Antibody Fv mutants against a bacterial DUF1841 domain-containing protein

The target is a bacterial DUF1841 domain-containing protein: MDHYNPLHAPDPAEWLELDEQERIGLVADYHDEAGIDLPNVKVHATMHAIVENQIALGDETPVRLKARQLMAQGLDRHEAIHAIASVLIKHIYDITKKPQGVGDPNQGYYAALRRLNARKWLRSG

The starting Fv, with heavy (HC) and light (LC) chains each numbered sequentially: VH: QVQLVQSGAEVKKPGASVKVSCKASGYNFGAFAIHWVRQAPGQGLEWVGWILPFFGTTFYAQKFRGRVTMTRDTSISTAYMELSRLRSDDTAVYYCAREYLKEGLYDSALDPWGRGTLVTVSS VL: QAVLTQPPSVSGAPGQRVTISCTGSSSNIGAGNYVHWYQQLPGTAPKLLIYENNERPSGVPDRFSGSKSGTSASLAITGLQAEDEADYYCQSWDDSLDAAVFGGGTQLTVL

Folding the sequences together gives this model.
Amino acid sequence: MDHYNPLHAPDPAEWLELDEQERIGLVADYHDEAGIDLPNVKVHATMHAIVENQIALGDETPVRLKARQLMAQGLDRHEAIHAIASVLIKHIYDITKKPQGVGDPNQGYYAALRRLNARKWLRSG
Amino acid sequence: QVQLVQSGAEVKKPGASVKVSCKASGYNFGAFAIHWVRQAPGQGLEWVGWILPFFGTTFYAQKFRGRVTMTRDTSISTAYMELSRLRSDDTAVYYCAREYLKEGLYDSALDPWGRGTLVTVSS
Amino acid sequence: QAVLTQPPSVSGAPGQRVTISCTGSSSNIGAGNYVHWYQQLPGTAPKLLIYENNERPSGVPDRFSGSKSGTSASLAITGLQAEDEADYYCQSWDDSLDAAVFGGGTQLTVL
């Protein structure tokens, strides 16, 4: 894979066969080429690539279904990925504030995803 | 108290592999990246890469891509660095260190550090 | 060859002030990336001294301070004490190498 556009889902098998640094680089290149101005672009590209990995895993995570739901609610695919990535970033941040021994981090992340919808996302900006 | 406890010293021959462990305690292991940094005898610090334990995401310095593998076992809060096809110039103390704050995997300070694991590669 | 350039050594008498420079390039410090500083006492692991150019972690005395300008950074130590005798390293991220990079280290001697 020599080209990535988040508006079009990559082939799941092809995407998952890339190493992590290749996936992150493809996402970062897209944001640079599209002129998208984001705070901490490299960390965002990393989280964006993780969300694409979760989508590519299909039914093994709830993320693909959530992306479809957000798109059905009016987001384009890139906006849906950003919305999911914002929940992921916030979840990682929140657990850094908690004492050691907090339970399965995926449980909290997936719970937060269930509450995410396009109207809430568009209203927050 | 946040602590990183590393495995003991290793002596290896050229061409072998080594796997160093780093057991974390006192914080949410999955949420902070673990960086690996090495220091050859009498030399400065050289960055090897990081792993974000939450997903197992890794990022390696170009020099080590193809020879280094970083993994983790979240059930025991332990990160690992394996370096293969060892050469005599891989002789160094290998440190694990945690990213200090959540500000970024890439542009982050490192604190705390493990005590280091001496890996000696000799014929 | 270290990507960030530091003087190999500096010295000062107890109670005095010293500075340690860290010179980078447009791909690291000059790209707006943070500078972090570490103290390494003989036979020990590095310890974070200054993060994000000029911030001190809890437990680091205010006689340690950092600054950044252009492609360079500086660590200042005032009120030198014998226990400050150590190696000091700067760190930044390099956008071209896609790697964390360190200075070559500065040996501080307290005379």

All structures and binding outcomes here come from a predictive model, and none has been measured.

HC F32Y+G104Y+Y106E scores far below the starting design, the initial baseline. Originally, HC F32 in CDR-H1 rests on target T96, while in CDR-H3, G104 grazes target V43 and Y106 covers target K42, V43 and T46, hydrogen-bonding to the last. The mutant cannot be placed reliably, so losing that ring is only one possible cause.

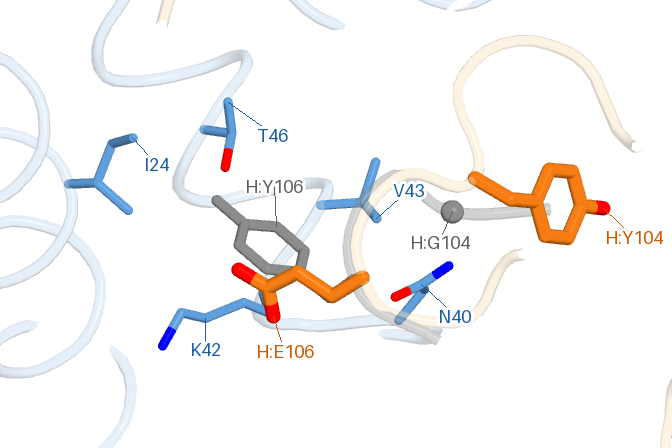
HC Y106E and G104Y overlaid on the baseline pose near target K42, V43 and T46, with old side chains gray, new ones orange and target residues blue. Only one of the repeated predictions is pictured each time, with dashes for its possible hydrogen bonds; the text counts only contacts that most of the models share.

With HC Y27H+F59L+E103N, computed binding goes down sharply. In the baseline, HC Y27 skims target Q100, HC F59 lies against target Q21, I24 and K42, and the HC E103 backbone hydrogen-bonds to target N40. Leucine may cover less surface than the ring, but there is no dependable pose to check.

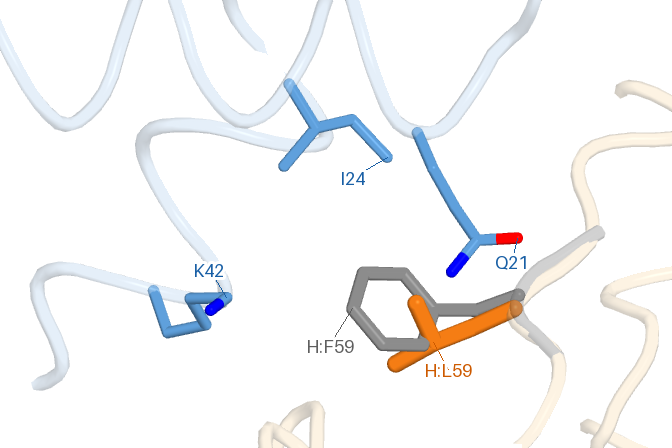
HC F59L overlaid on the baseline pose beside target Q21, I24 and K42.

HC N28S is a much poorer predicted binder. This CDR-H1 asparagine sits against target I95 and hydrogen-bonds to its backbone. Serine may be too short to do both, though the mutant's placement is uncertain.

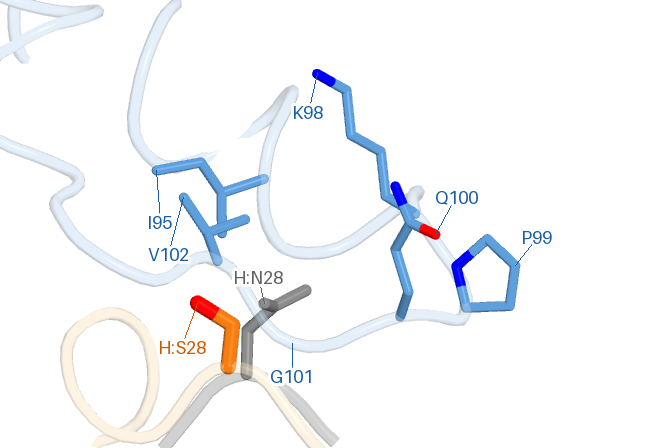
HC N28S near target I95, K98 and Q100.

HC F54L+K102F with LC D98Y scores far above the baseline and replaces it. Where HC K102 met only target Y93, phenylalanine spreads across I89, I92, Y93 and T96, a largely hydrophobic helical face that should suit a ring. HC L54 keeps target I92, P105 and N106 but gives up L88 and H91. LC Y98 loses the salt bridge to target K42, which in this model pairs with LC D95 and rests on LC W93. The HC F29 backbone also gains a hydrogen bond to target Q100. HC F102 is a plausible contributor, but no mutant isolates it.

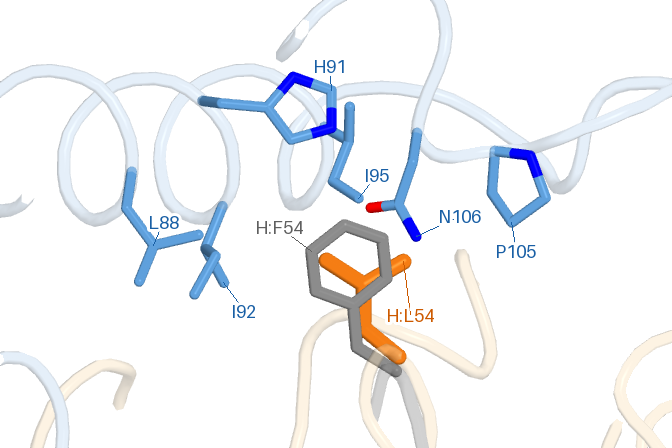
HC F54L among target L88, H91, I92, P105 and N106.

Predicted binding is reduced by HC L54K+T57V+Y106F. In CDR-H2, K54 trades nonpolar packing for hydrogen bonds to target N106 and the P105 backbone, while V57 still meets target E20 and I50. HC F106 lacks the hydroxyl that bonded to target T46 and also leaves V43. The losses at either HC 54 or 106 could be responsible.

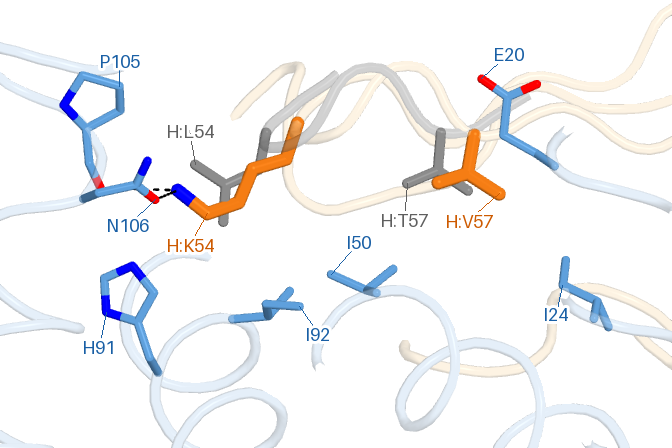
HC L54K and T57V with target E20, I50, P105 and N106.

HC N28T scores below the baseline. Threonine keeps the packing on target I95 and adds hydrogen bonds to the I95 and K98 backbones, while HC A31 loses target T96. These contacts do not clearly explain the decline.

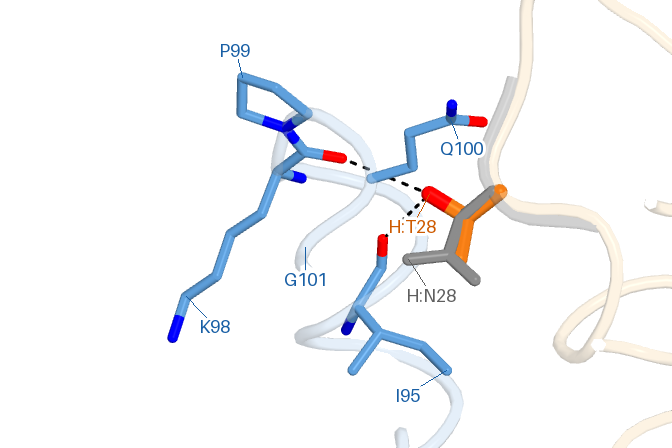
HC N28T beside target I95 and K98.

For HC N28Q with LC D95Q, computed binding drops steeply. The longer HC Q28 leaves target I95 to bond with the P99 backbone, and neighboring HC F29 and A31 lose target Q100 and T96, respectively. Neutral LC Q95 forfeits the salt bridge to target K42. Either disruption may be costly.

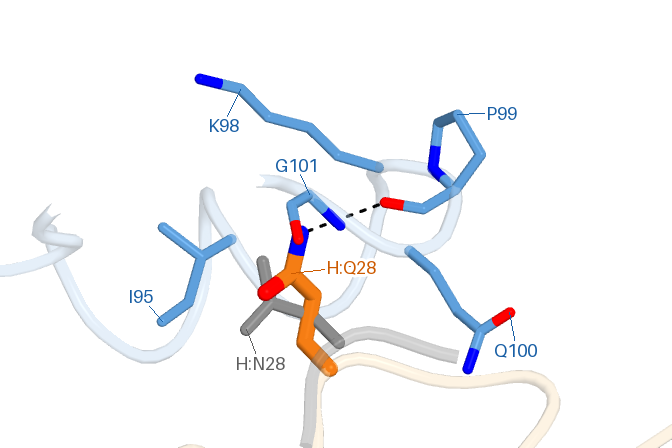
HC N28Q near target I95, P99 and Q100.

LC D95W alone scores far below the baseline. In CDR-L3, tryptophan and Y98 now lie against target K42, but the salt bridge is gone, as is LC W93's contact. Aromatic packing here seems a poor substitute for an opposite charge.

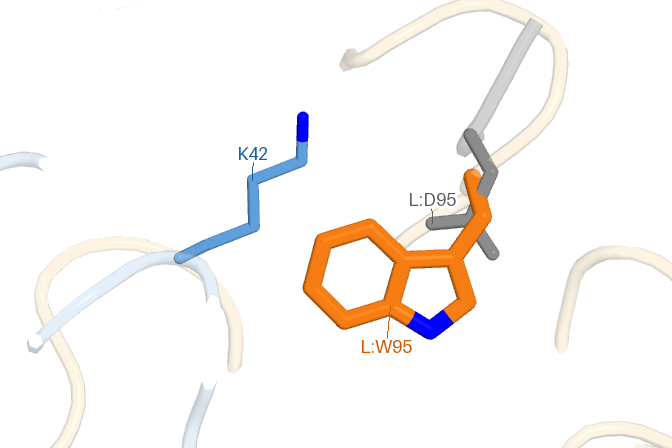
LC D95W beside target K42.

HC A31I greatly reduces predicted binding. Alanine fits against target I95 and T96, and the mutant yields no trustworthy pose. There may be no room for a larger, branched side chain.

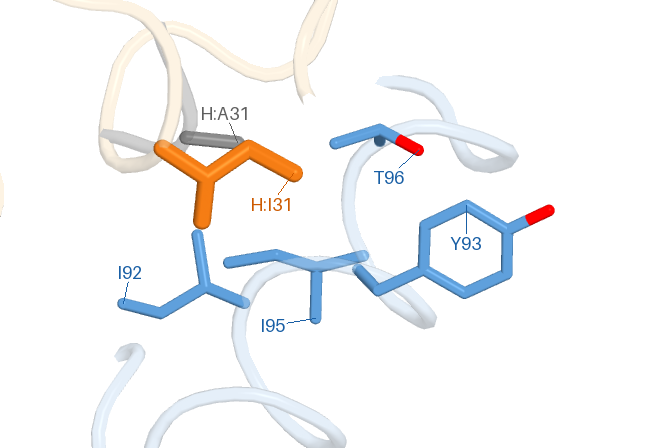
HC A31I overlaid on the baseline pose by target I95 and T96.

HC A31D+F102W is a far poorer predicted binder, again without a reliable pose. Aspartate would put a charge where alanine meets target I95 and T96, and tryptophan may overfill phenylalanine's site on target I89, I92, Y93 and T96. The effects cannot be separated.

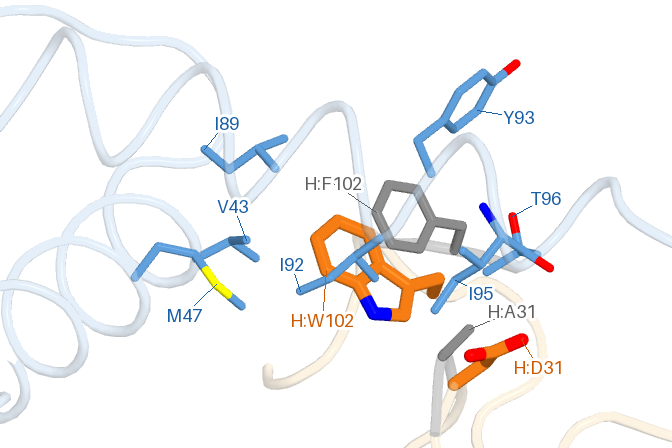
HC F102W and A31D with target I89, I92, Y93, I95 and T96.

Computed binding goes far down with HC G30Y+L52V+E103Y. All three original residues make only glancing contact. HC Y30 now reaches target Q100 and P105, HC Y103 packs and hydrogen-bonds at target I89 and Y93, and HC V52 has no stable partner. Meanwhile HC L54, F55 and T57 lose target N106, I92 and I50, respectively. The new rings may unsettle CDR-H2, though the contacts leave the size of the drop unexplained.

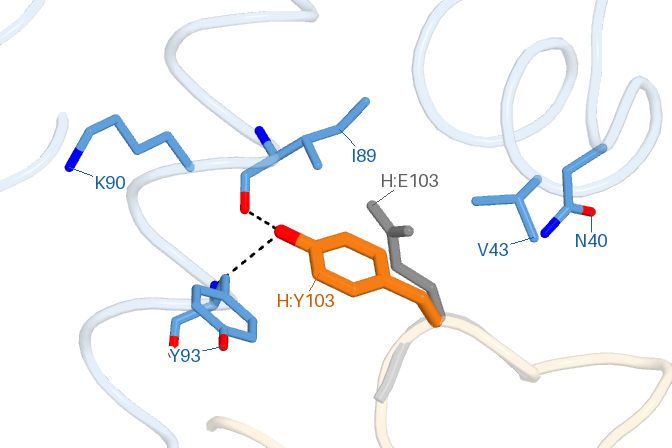
HC E103Y among target N40, I89 and Y93.

HC L54Y+F59N scores far below the baseline. Beforehand, HC L54 touches target I92, P105 and N106, and HC F59 covers target Q21 and I24. A small polar asparagine could forfeit the latter packing, but with two mutations and an uncertain pose, the cause stays open.

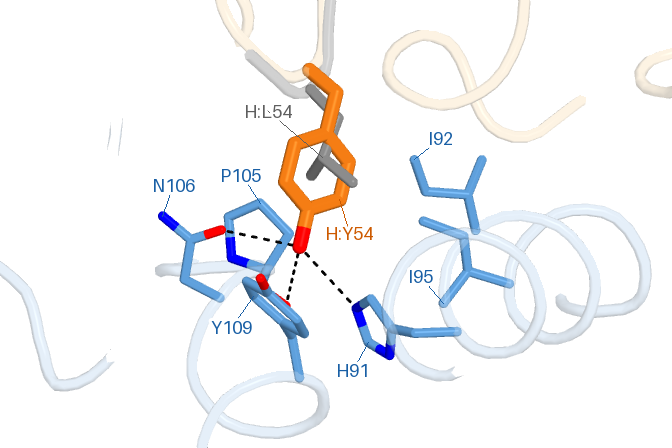
HC L54Y near target H91, I92, P105 and N106.

HC T58H+Y106V is a poorer predicted binder. HC H58 settles against target E20, which threonine only brushed. HC V106 keeps target K42 but loses V43 and the T46 hydrogen bond. Phenylalanine loses the same contacts, suggesting that tyrosine's reach and hydroxyl matter here.

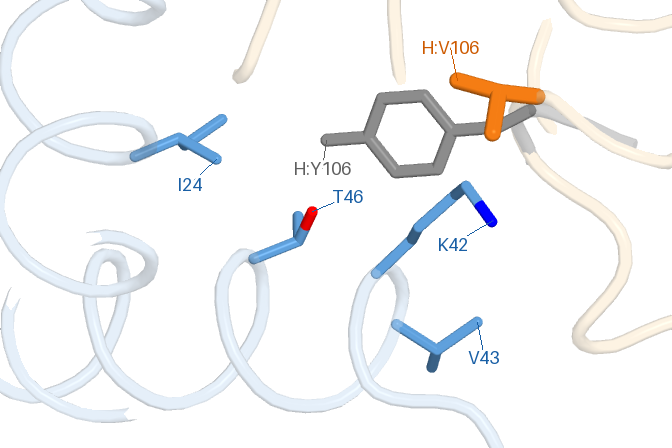
HC Y106V beside target K42, V43 and T46.

With HC G30L+E103L, predicted binding is improved, and this mutant becomes the baseline. Both positions go from marginal contact to packing: HC L30 on target Q100 and P105, and HC L103 on the nonpolar target M47 and I89. Hydrogen bonds also form from HC N28 to the target K98 backbone and from the HC T74 backbone to target Q100. Leucines may fit where tyrosines were too bulky, although that earlier mutant also carried HC L52V, and neither leucine is tested alone.

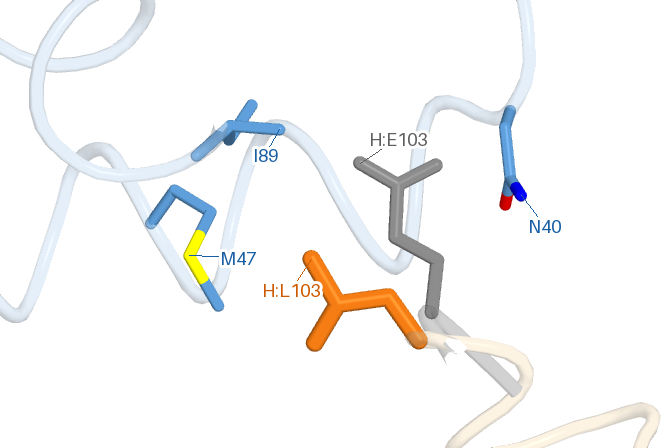
HC E103L with target N40, M47 and I89.

HC L54Y alone scores above the baseline and is kept. Tyrosine retains leucine's packing on target I92, I95 and P105, extends it to H91 and N106, and hydrogen-bonds to both of those and to the P105 backbone. It appears to suit a mixed site where leucine and phenylalanine offer only packing and lysine only hydrogen bonds. This points to F59N as the liability in HC L54Y+F59N, though the baselines differ.

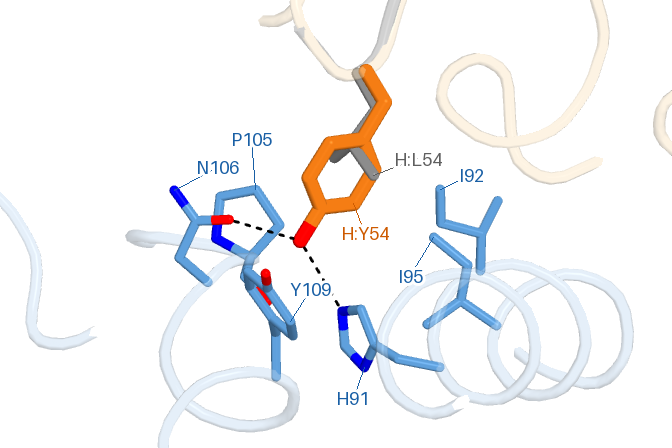
HC L54Y among target H91, I92, I95, P105 and N106.

The best design, HC G30L+F54Y+K102F+E103L with LC D98Y, scores far above the start and has a confidently predicted interface: VH: QVQLVQSGAEVKKPGASVKVSCKASGYNFLAFAIHWVRQAPGQGLEWVGWILPYFGTTFYAQKFRGRVTMTRDTSISTAYMELSRLRSDDTAVYYCAREYLFLGLYDSALDPWGRGTLVTVSS VL: QAVLTQPPSVSGAPGQRVTISCTGSSSNIGAGNYVHWYQQLPGTAPKLLIYENNERPSGVPDRFSGSKSGTSASLAITGLQAEDEADYYCQSWDDSLYAAVFGGGTQLTVL

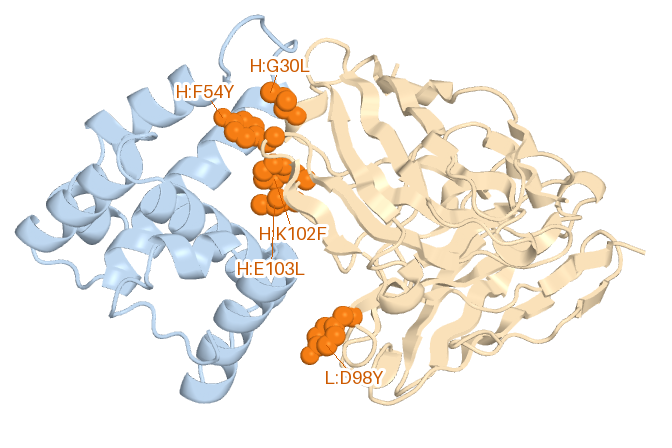
The final complex, with the target pale blue, the binder pale orange and side chains that differ from the start as orange spheres.

The predictions favor hydrophobic coverage of the target's helices, with HC F102 on target I89, I92, Y93 and T96, HC L103 on target V43, M47 and I89, and HC L30 on target I95 and P105. Tyrosine is preferred where packing and hydrogen bonding coincide, at HC 54 by target H91 and N106 and at HC 106 by target T46. They also favor keeping asparagine at HC 28, a small alanine at HC 31, an acid at LC 95 opposite target K42, and probably the ring at HC 59. They argue against bulk at HC 31, removing the LC 95 charge and, less certainly, tyrosines at HC 30 and 103. Extra contacts often fail to improve predicted binding when existing ones are lost along the way.